Mutating an antibody Fv against a Halalkalibacter Nif11 domain-containing protein

Target sequence: MNSMEQLVDFLEVVRHDIRLKQNVQALLEQGKEVFVEGLVTLANNEYGYSLDKGEVMRIIEGEIEVAFNNWHQQYINCK

Starting Fv, numbered sequentially along each chain: VH: EVQLVESGGGLVQPGGSLRLSCAASGFNFSNHVMSWVRQAPGKGPEWVANILLSGKYTHYVDSVKGRFTISRDNAKNSLYLQMNSLRAEDTAVYYCARDNLIVGVFAYWGQGTLVTVSS VL: DIQMTQSPSSLSASVGDRVTVTCRASEFIYSFVNWYQQKPGKAPKVLIYAASGLLSGVPSRFSGSGSGTDFTLTISSLQPEDFATYYCQQDVGERYTFGQGTKLEIK

Every structure and binding outcome here is computed rather than measured.

In the presence of VH L53H/A107E and VL E94P, predicted binding appears greatly diminished. In the starting template, VH Leu53 rests on target Met4 and Val8, VL Glu94 forms a salt bridge with target Arg15, and VH Ala107 has no steady contact. The variant has no reliable pose. A polar histidine on a greasy patch and the loss of a charge pair are both plausible causes.

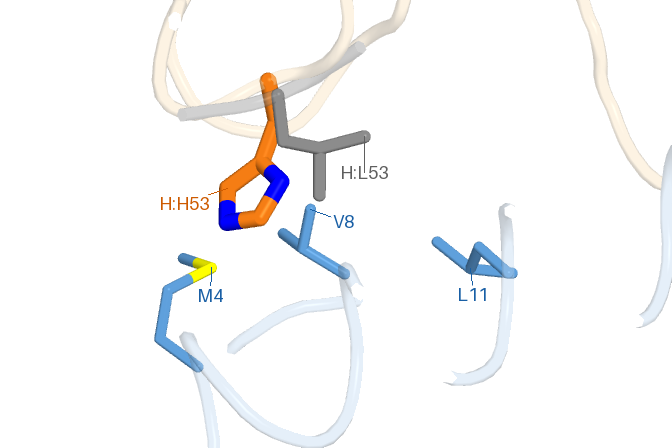
VH L53H overlaid on the earlier pose near target Met4, Val8 and Leu11, with the old side chain gray, the new one orange and the target's residues blue. Each close-up shows one of several predicted models, with close polar atoms joined by dashes; the text follows the consensus of the predictions, so the two can differ.

What VH S54K/I102L with VL G53D does, basically, is sharply reduce predicted binding. VH Ser54 only grazes target Val8 and VL Gly53 has no steady partner, while VH Ile102 sits against target Val24 and Phe35. Leucine is just as hydrophobic but branches differently, so shape may matter. With two new charges as well and no dependable pose, the cause stays open.

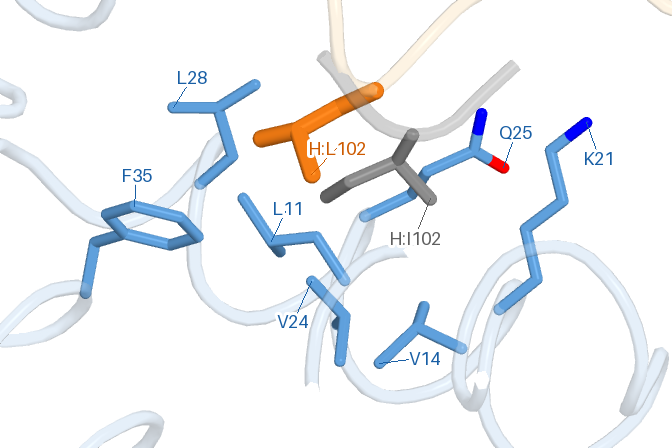
VH I102L among target Val24, Leu28 and Phe35.

Now, when it comes to VH L53V/N100E/V103D, predicted binding gets worse. In the template, VH Leu53 covers target Met4 and Val8, the VH Asn100 backbone hydrogen-bonds to target Arg15, and VH Val103 leans on target Lys21. The variant cannot be placed with confidence. Valine's shorter reach could hurt, as could two new acids that are costly to bury.

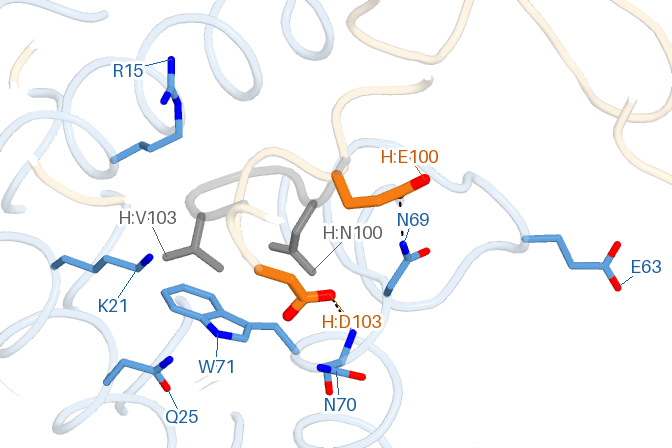
VH V103D/N100E with target Arg15, Lys21 and Glu63.

The predicted affinity conferred by VH N31L and VL Y49M trails the template's by a wide margin. VH Asn31 hydrogen-bonds to the backbone of target Ile59, which a leucine side chain cannot do. VL Tyr49, a framework residue, lies against target Trp71, and methionine gives up that aromatic pairing. Either loss might explain why no convincing pose emerges.

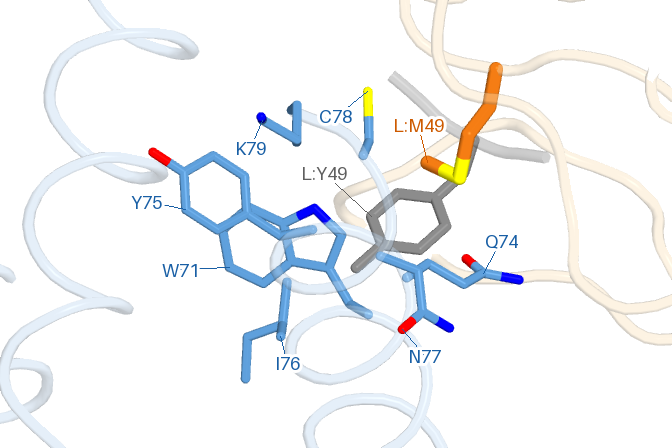
VL Y49M near target Trp71 and Gln74.

In the presence of VH G55S/G104D/A107E, predicted binding appears enhanced. None of the old residues had a steady contact. VH Asp104, in CDR-H3, now lies against target Arg15 and forms a salt bridge with target Lys21, while VH Ser55 stays free and VH Glu107 comes near the like-charged target Glu63. The pose shifts too: VH Asn31 leaves target Ile59 for Met4, and VH Ile102 picks up target Leu28. An acid beside two basic residues is the likeliest benefit, though it isn't tested alone. This variant becomes the template.

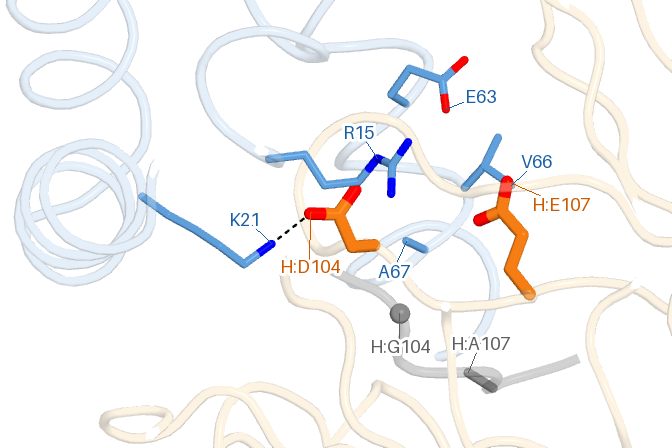
VH G104D/A107E with target Arg15, Lys21 and Glu63.

What VH H32R/L101V/I102T does, basically, is cut predicted binding drastically. In the template, VH His32 hydrogen-bonds to target Glu63, VH Leu101 touches target Val8 and Glu63, and VH Ile102 nestles against target Leu28, Phe35 and Ile60. No reliable pose remains. Shrinking both CDR-H3 residues and making one polar probably weakens the hydrophobic anchor, although the bulkier arginine may contribute.

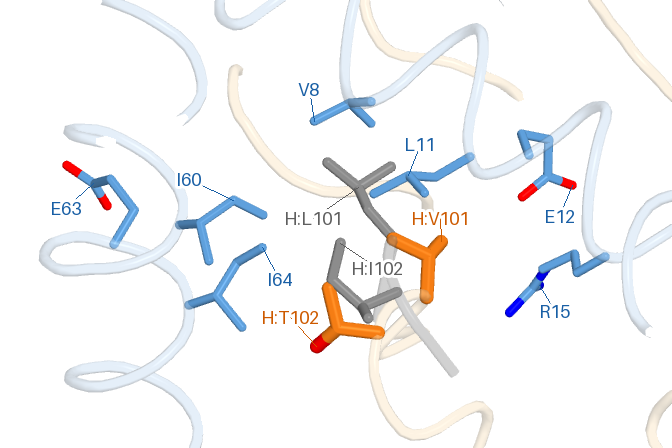
VH I102T/L101V near target Val8, Leu11, Ile60 and Glu63.

Now, when it comes to VH L101D with VL F32W, predicted binding gets much worse, and the pose is again uncertain. Aspartate puts a negative charge where VH Leu101 met target Val8 and the acidic Glu63. Tryptophan may be too large for the spot VL Phe32 fills among target Ile18, Lys21, Gln22 and Gln25. The two effects can't be separated.

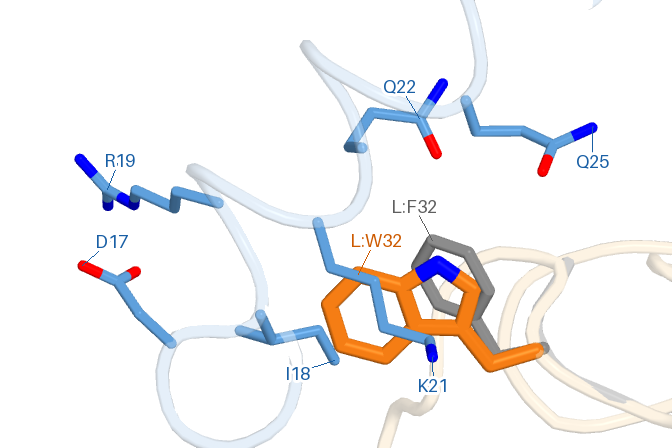
VL F32W overlaid on the earlier pose beside target Ile18, Lys21, Gln22 and Gln25.

The predicted affinity conferred by VL Y30E trails that of the template. This CDR-L1 position touches target Ile18 and Gln22 both before and after the mutation. Since the partners are unchanged, the difference is presumably in the quality of the packing: a broad ring covers an isoleucine better than a flexible, charged glutamate does.

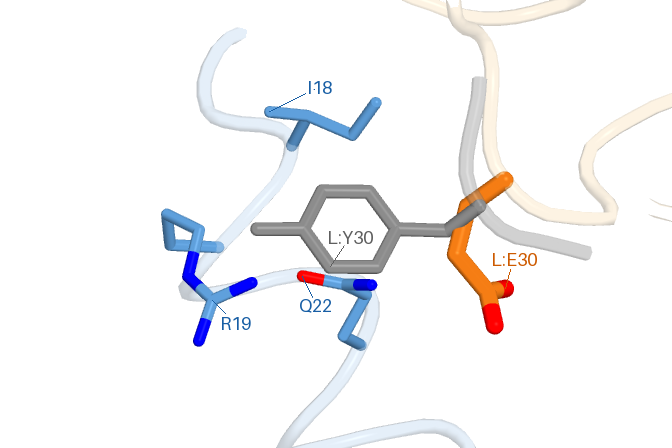
VL Y30E with target Ile18, Arg19 and Gln22.

In the presence of VH N100H/V103I and VL G53S, predicted binding appears essentially unaffected. VH Asn100 only brushed target Glu63, and histidine makes no steady contact. VH position 103 skims target Leu28 with either side chain, and VL position 53 remains unengaged. These positions seem peripheral enough in this pose to accept mild changes. The template stays.

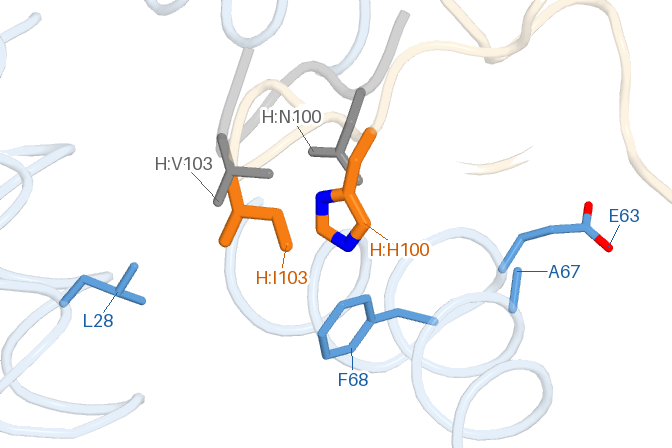
VH V103I/N100H near target Leu28, Glu63 and Ala67.

What VH L101Y does, basically, is leave predicted binding about where it was. Leucine touched target Val8 and Glu63. Tyrosine keeps Val8, adds target Leu11, and both contacts and hydrogen-bonds to target Glu12 and Arg15. The richer contacts bring no clear gain, perhaps because burying polar groups costs about what the new bonds repay. Leucine is retained.

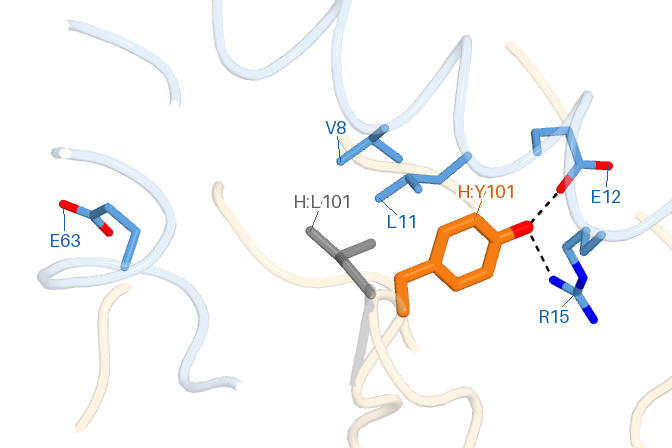
VH L101Y among target Val8, Leu11, Glu12 and Arg15.

Now, when it comes to VH S54R with VL F32V, predicted binding gets worse. VH Arg54 turns serine's faint contact with target Glu5 into a salt bridge. VL Val32, however, reaches only target Ile18 and Lys21, giving up Gln22 and Gln25. A reasonable reading is that a charge pair at the edge cannot make up for the missing ring.

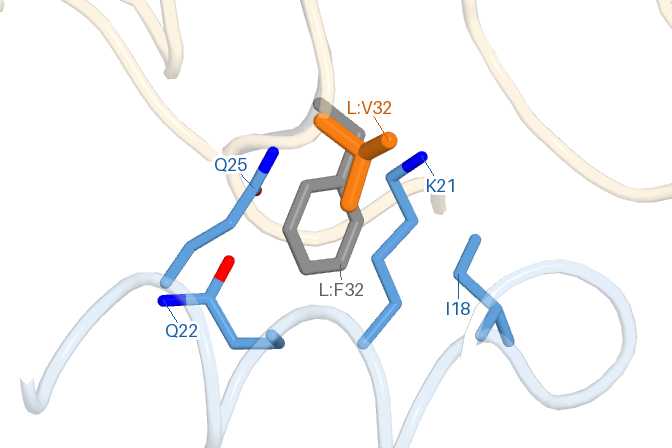
VL F32V with target Ile18, Lys21, Gln22 and Gln25.

The predicted affinity conferred by VL F32Y alone falls short of the template's. Tyrosine keeps target Ile18, Lys21 and Gln22 but loses Gln25, and the backbone hydrogen bond between VL Gly93 and target Arg15 disappears. Even an added hydroxyl seems to disturb the seating. Together with the tryptophan and valine variants, this suggests a close fit to phenylalanine.

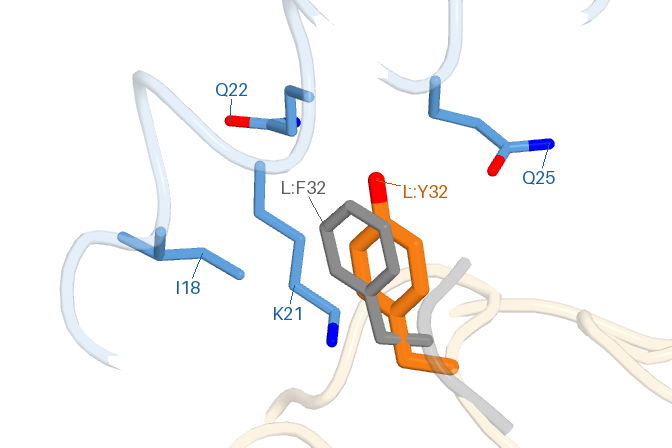
VL F32Y beside target Ile18, Lys21, Gln22 and Gln25.

In the presence of VH N100I and VL G93N, predicted binding appears greatly diminished. VH position 100 just grazes target Glu63 either way. VL Gly93, in CDR-L3, bonds through its backbone to target Arg15, whereas asparagine has no steady contact, and VH Ile102 also loses target Ile60. Glycine may allow a close approach that a side chain prevents, though the VH mutation could share the blame.

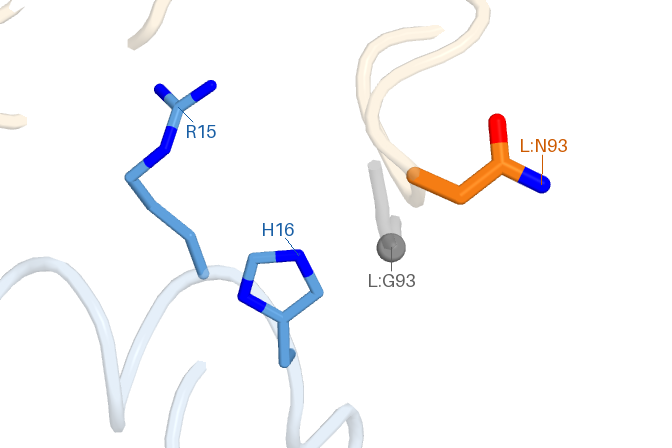
VL G93N near target Arg15 and His16.

What VL I29F/A50S/D91W does, basically, is leave predicted binding roughly level, in a shifted pose. VL Trp91 trades aspartate's salt bridge and backbone hydrogen bond with target Lys21 for packing against target Arg15. VL Phe29 gains a backbone hydrogen bond to target Gln22, where isoleucine only skimmed Ile18, and VL position 50 stays marginal. VL Phe32 slips off target Ile18 and Gln22. Gains and losses seem to cancel, and the template is unchanged.

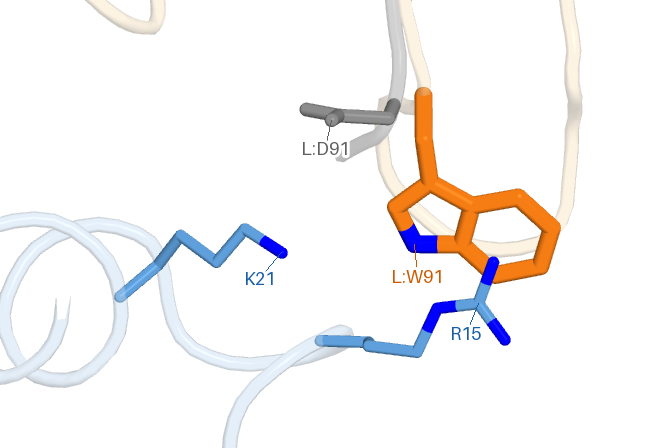
VL D91W with target Arg15 and Lys21.

Now, when it comes to VH V103I with VL Y30E/F32Y, predicted binding gets far worse. VH Ile103 remains a glancing contact. VL Glu30 adds a hydrogen bond to target Gln22, and VL Tyr32 bonds to the target backbone at Lys21 and Gln22. But target Gln25 is again lost, as are the bonds from VL Gly93 to target Arg15 and from VH His32 to target Glu63. Both VL mutations were unfavorable alone, and the new hydrogen bonds evidently don't rescue them.

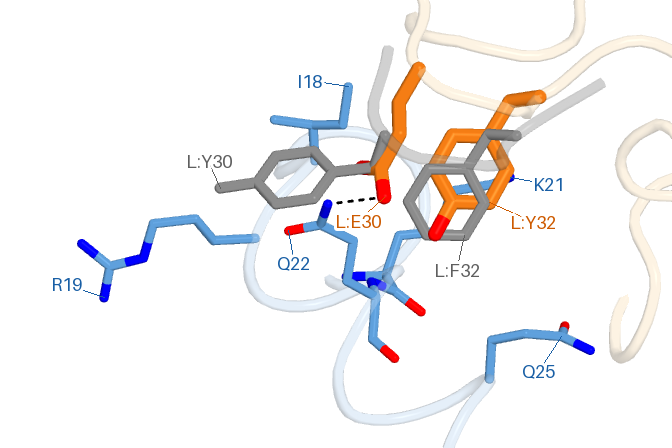
VL F32Y/Y30E near target Ile18, Lys21, Gln22 and Gln25.

The predicted affinity conferred by VH D99R exceeds that of the template. Aspartate made only slight contact with target Glu63, and arginine lands near target Arg15, a like charge, so its own contacts don't explain the gain. Elsewhere, VH Asn100 settles against target Glu63 and VL Leu54 against target Asn70. Removing an acid near Glu63 may help. This variant becomes the template.

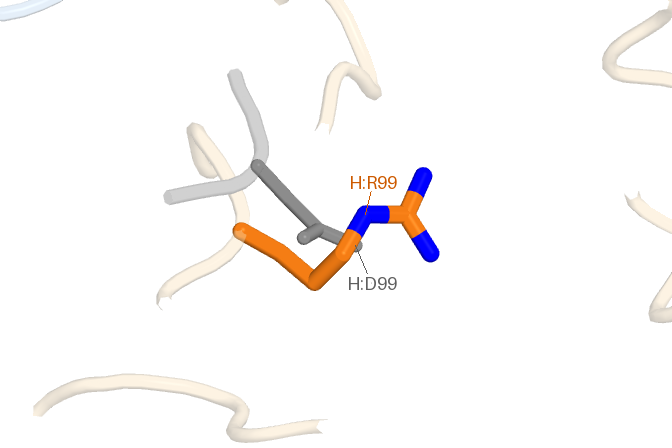
VH D99R, with no target residue close enough to be drawn.

In the presence of VH N100H and VL V92A, predicted binding appears enhanced. Histidine gives up asparagine's contact with target Glu63, and VL Ala92 touches target Ile18 as valine did. VL Tyr49 and Leu54 lose contacts with target Ala67 and Asn70, respectively. These changes offer no obvious reason for the gain, and neither mutation is tested alone. Both are kept.

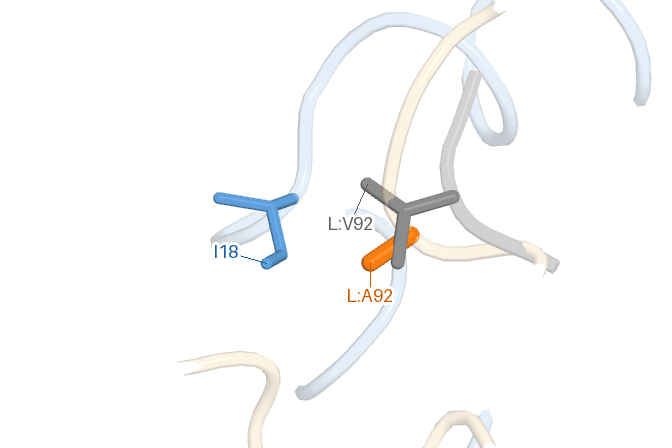
VL V92A beside target Ile18.

The best design overall therefore carries VH G55S/D99R/N100H/G104D/A107E and VL V92A. It has a confidently modelled interface and is predicted to bind far better than the starting Fv.

Its sequence: VH: EVQLVESGGGLVQPGGSLRLSCAASGFNFSNHVMSWVRQAPGKGPEWVANILLSSKYTHYVDSVKGRFTISRDNAKNSLYLQMNSLRAEDTAVYYCARRHLIVDVFEYWGQGTLVTVSS VL: DIQMTQSPSSLSASVGDRVTVTCRASEFIYSFVNWYQQKPGKAPKVLIYAASGLLSGVPSRFSGSGSGTDFTLTISSLQPEDFATYYCQQDAGERYTFGQGTKLEIK

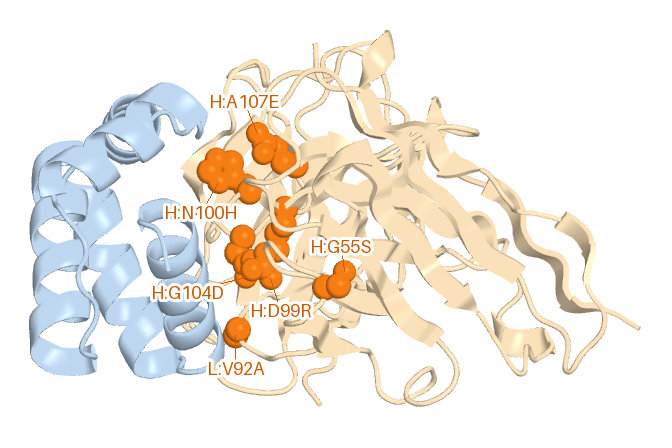
The whole final complex, with the target pale blue, the binder pale orange and the side chains that differ from the start as orange spheres.

For this largely helical site, the predictions favor hydrophobic packing around a charged center. VH Leu53 covers target Met4 and Val8, VH Leu101 meets target Leu11, VH Ile102 sits against target Leu28 and Phe35, and VL Tyr49 rests on target Trp71. Position 101 seems to need a large, uncharged side chain, with tyrosine doing about as well as leucine. The case for the other three is less direct, since they were only changed in combination. The clearest preferences are in CDR-L1: tyrosine over glutamate at VL 30, against target Ile18 and Gln22, and phenylalanine at VL 32, reaching from target Ile18 to Gln25.

In the center, the final model pairs target Lys21 with VH Asp104 and VL Asp91, although the latter can be traded away alongside other changes. Target Arg15 is held by VH Asp104 and VL Tyr96, and VH Arg99 now forms a salt bridge with target Glu12. The predictions also favor keeping glycine at VL 93 and accept a small alanine at VL 92. They argue against shrinking or charging the hydrophobic anchors, altering the CDR-L1 rings, or counting on extra hydrogen bonds and salt bridges to make up for poorer packing.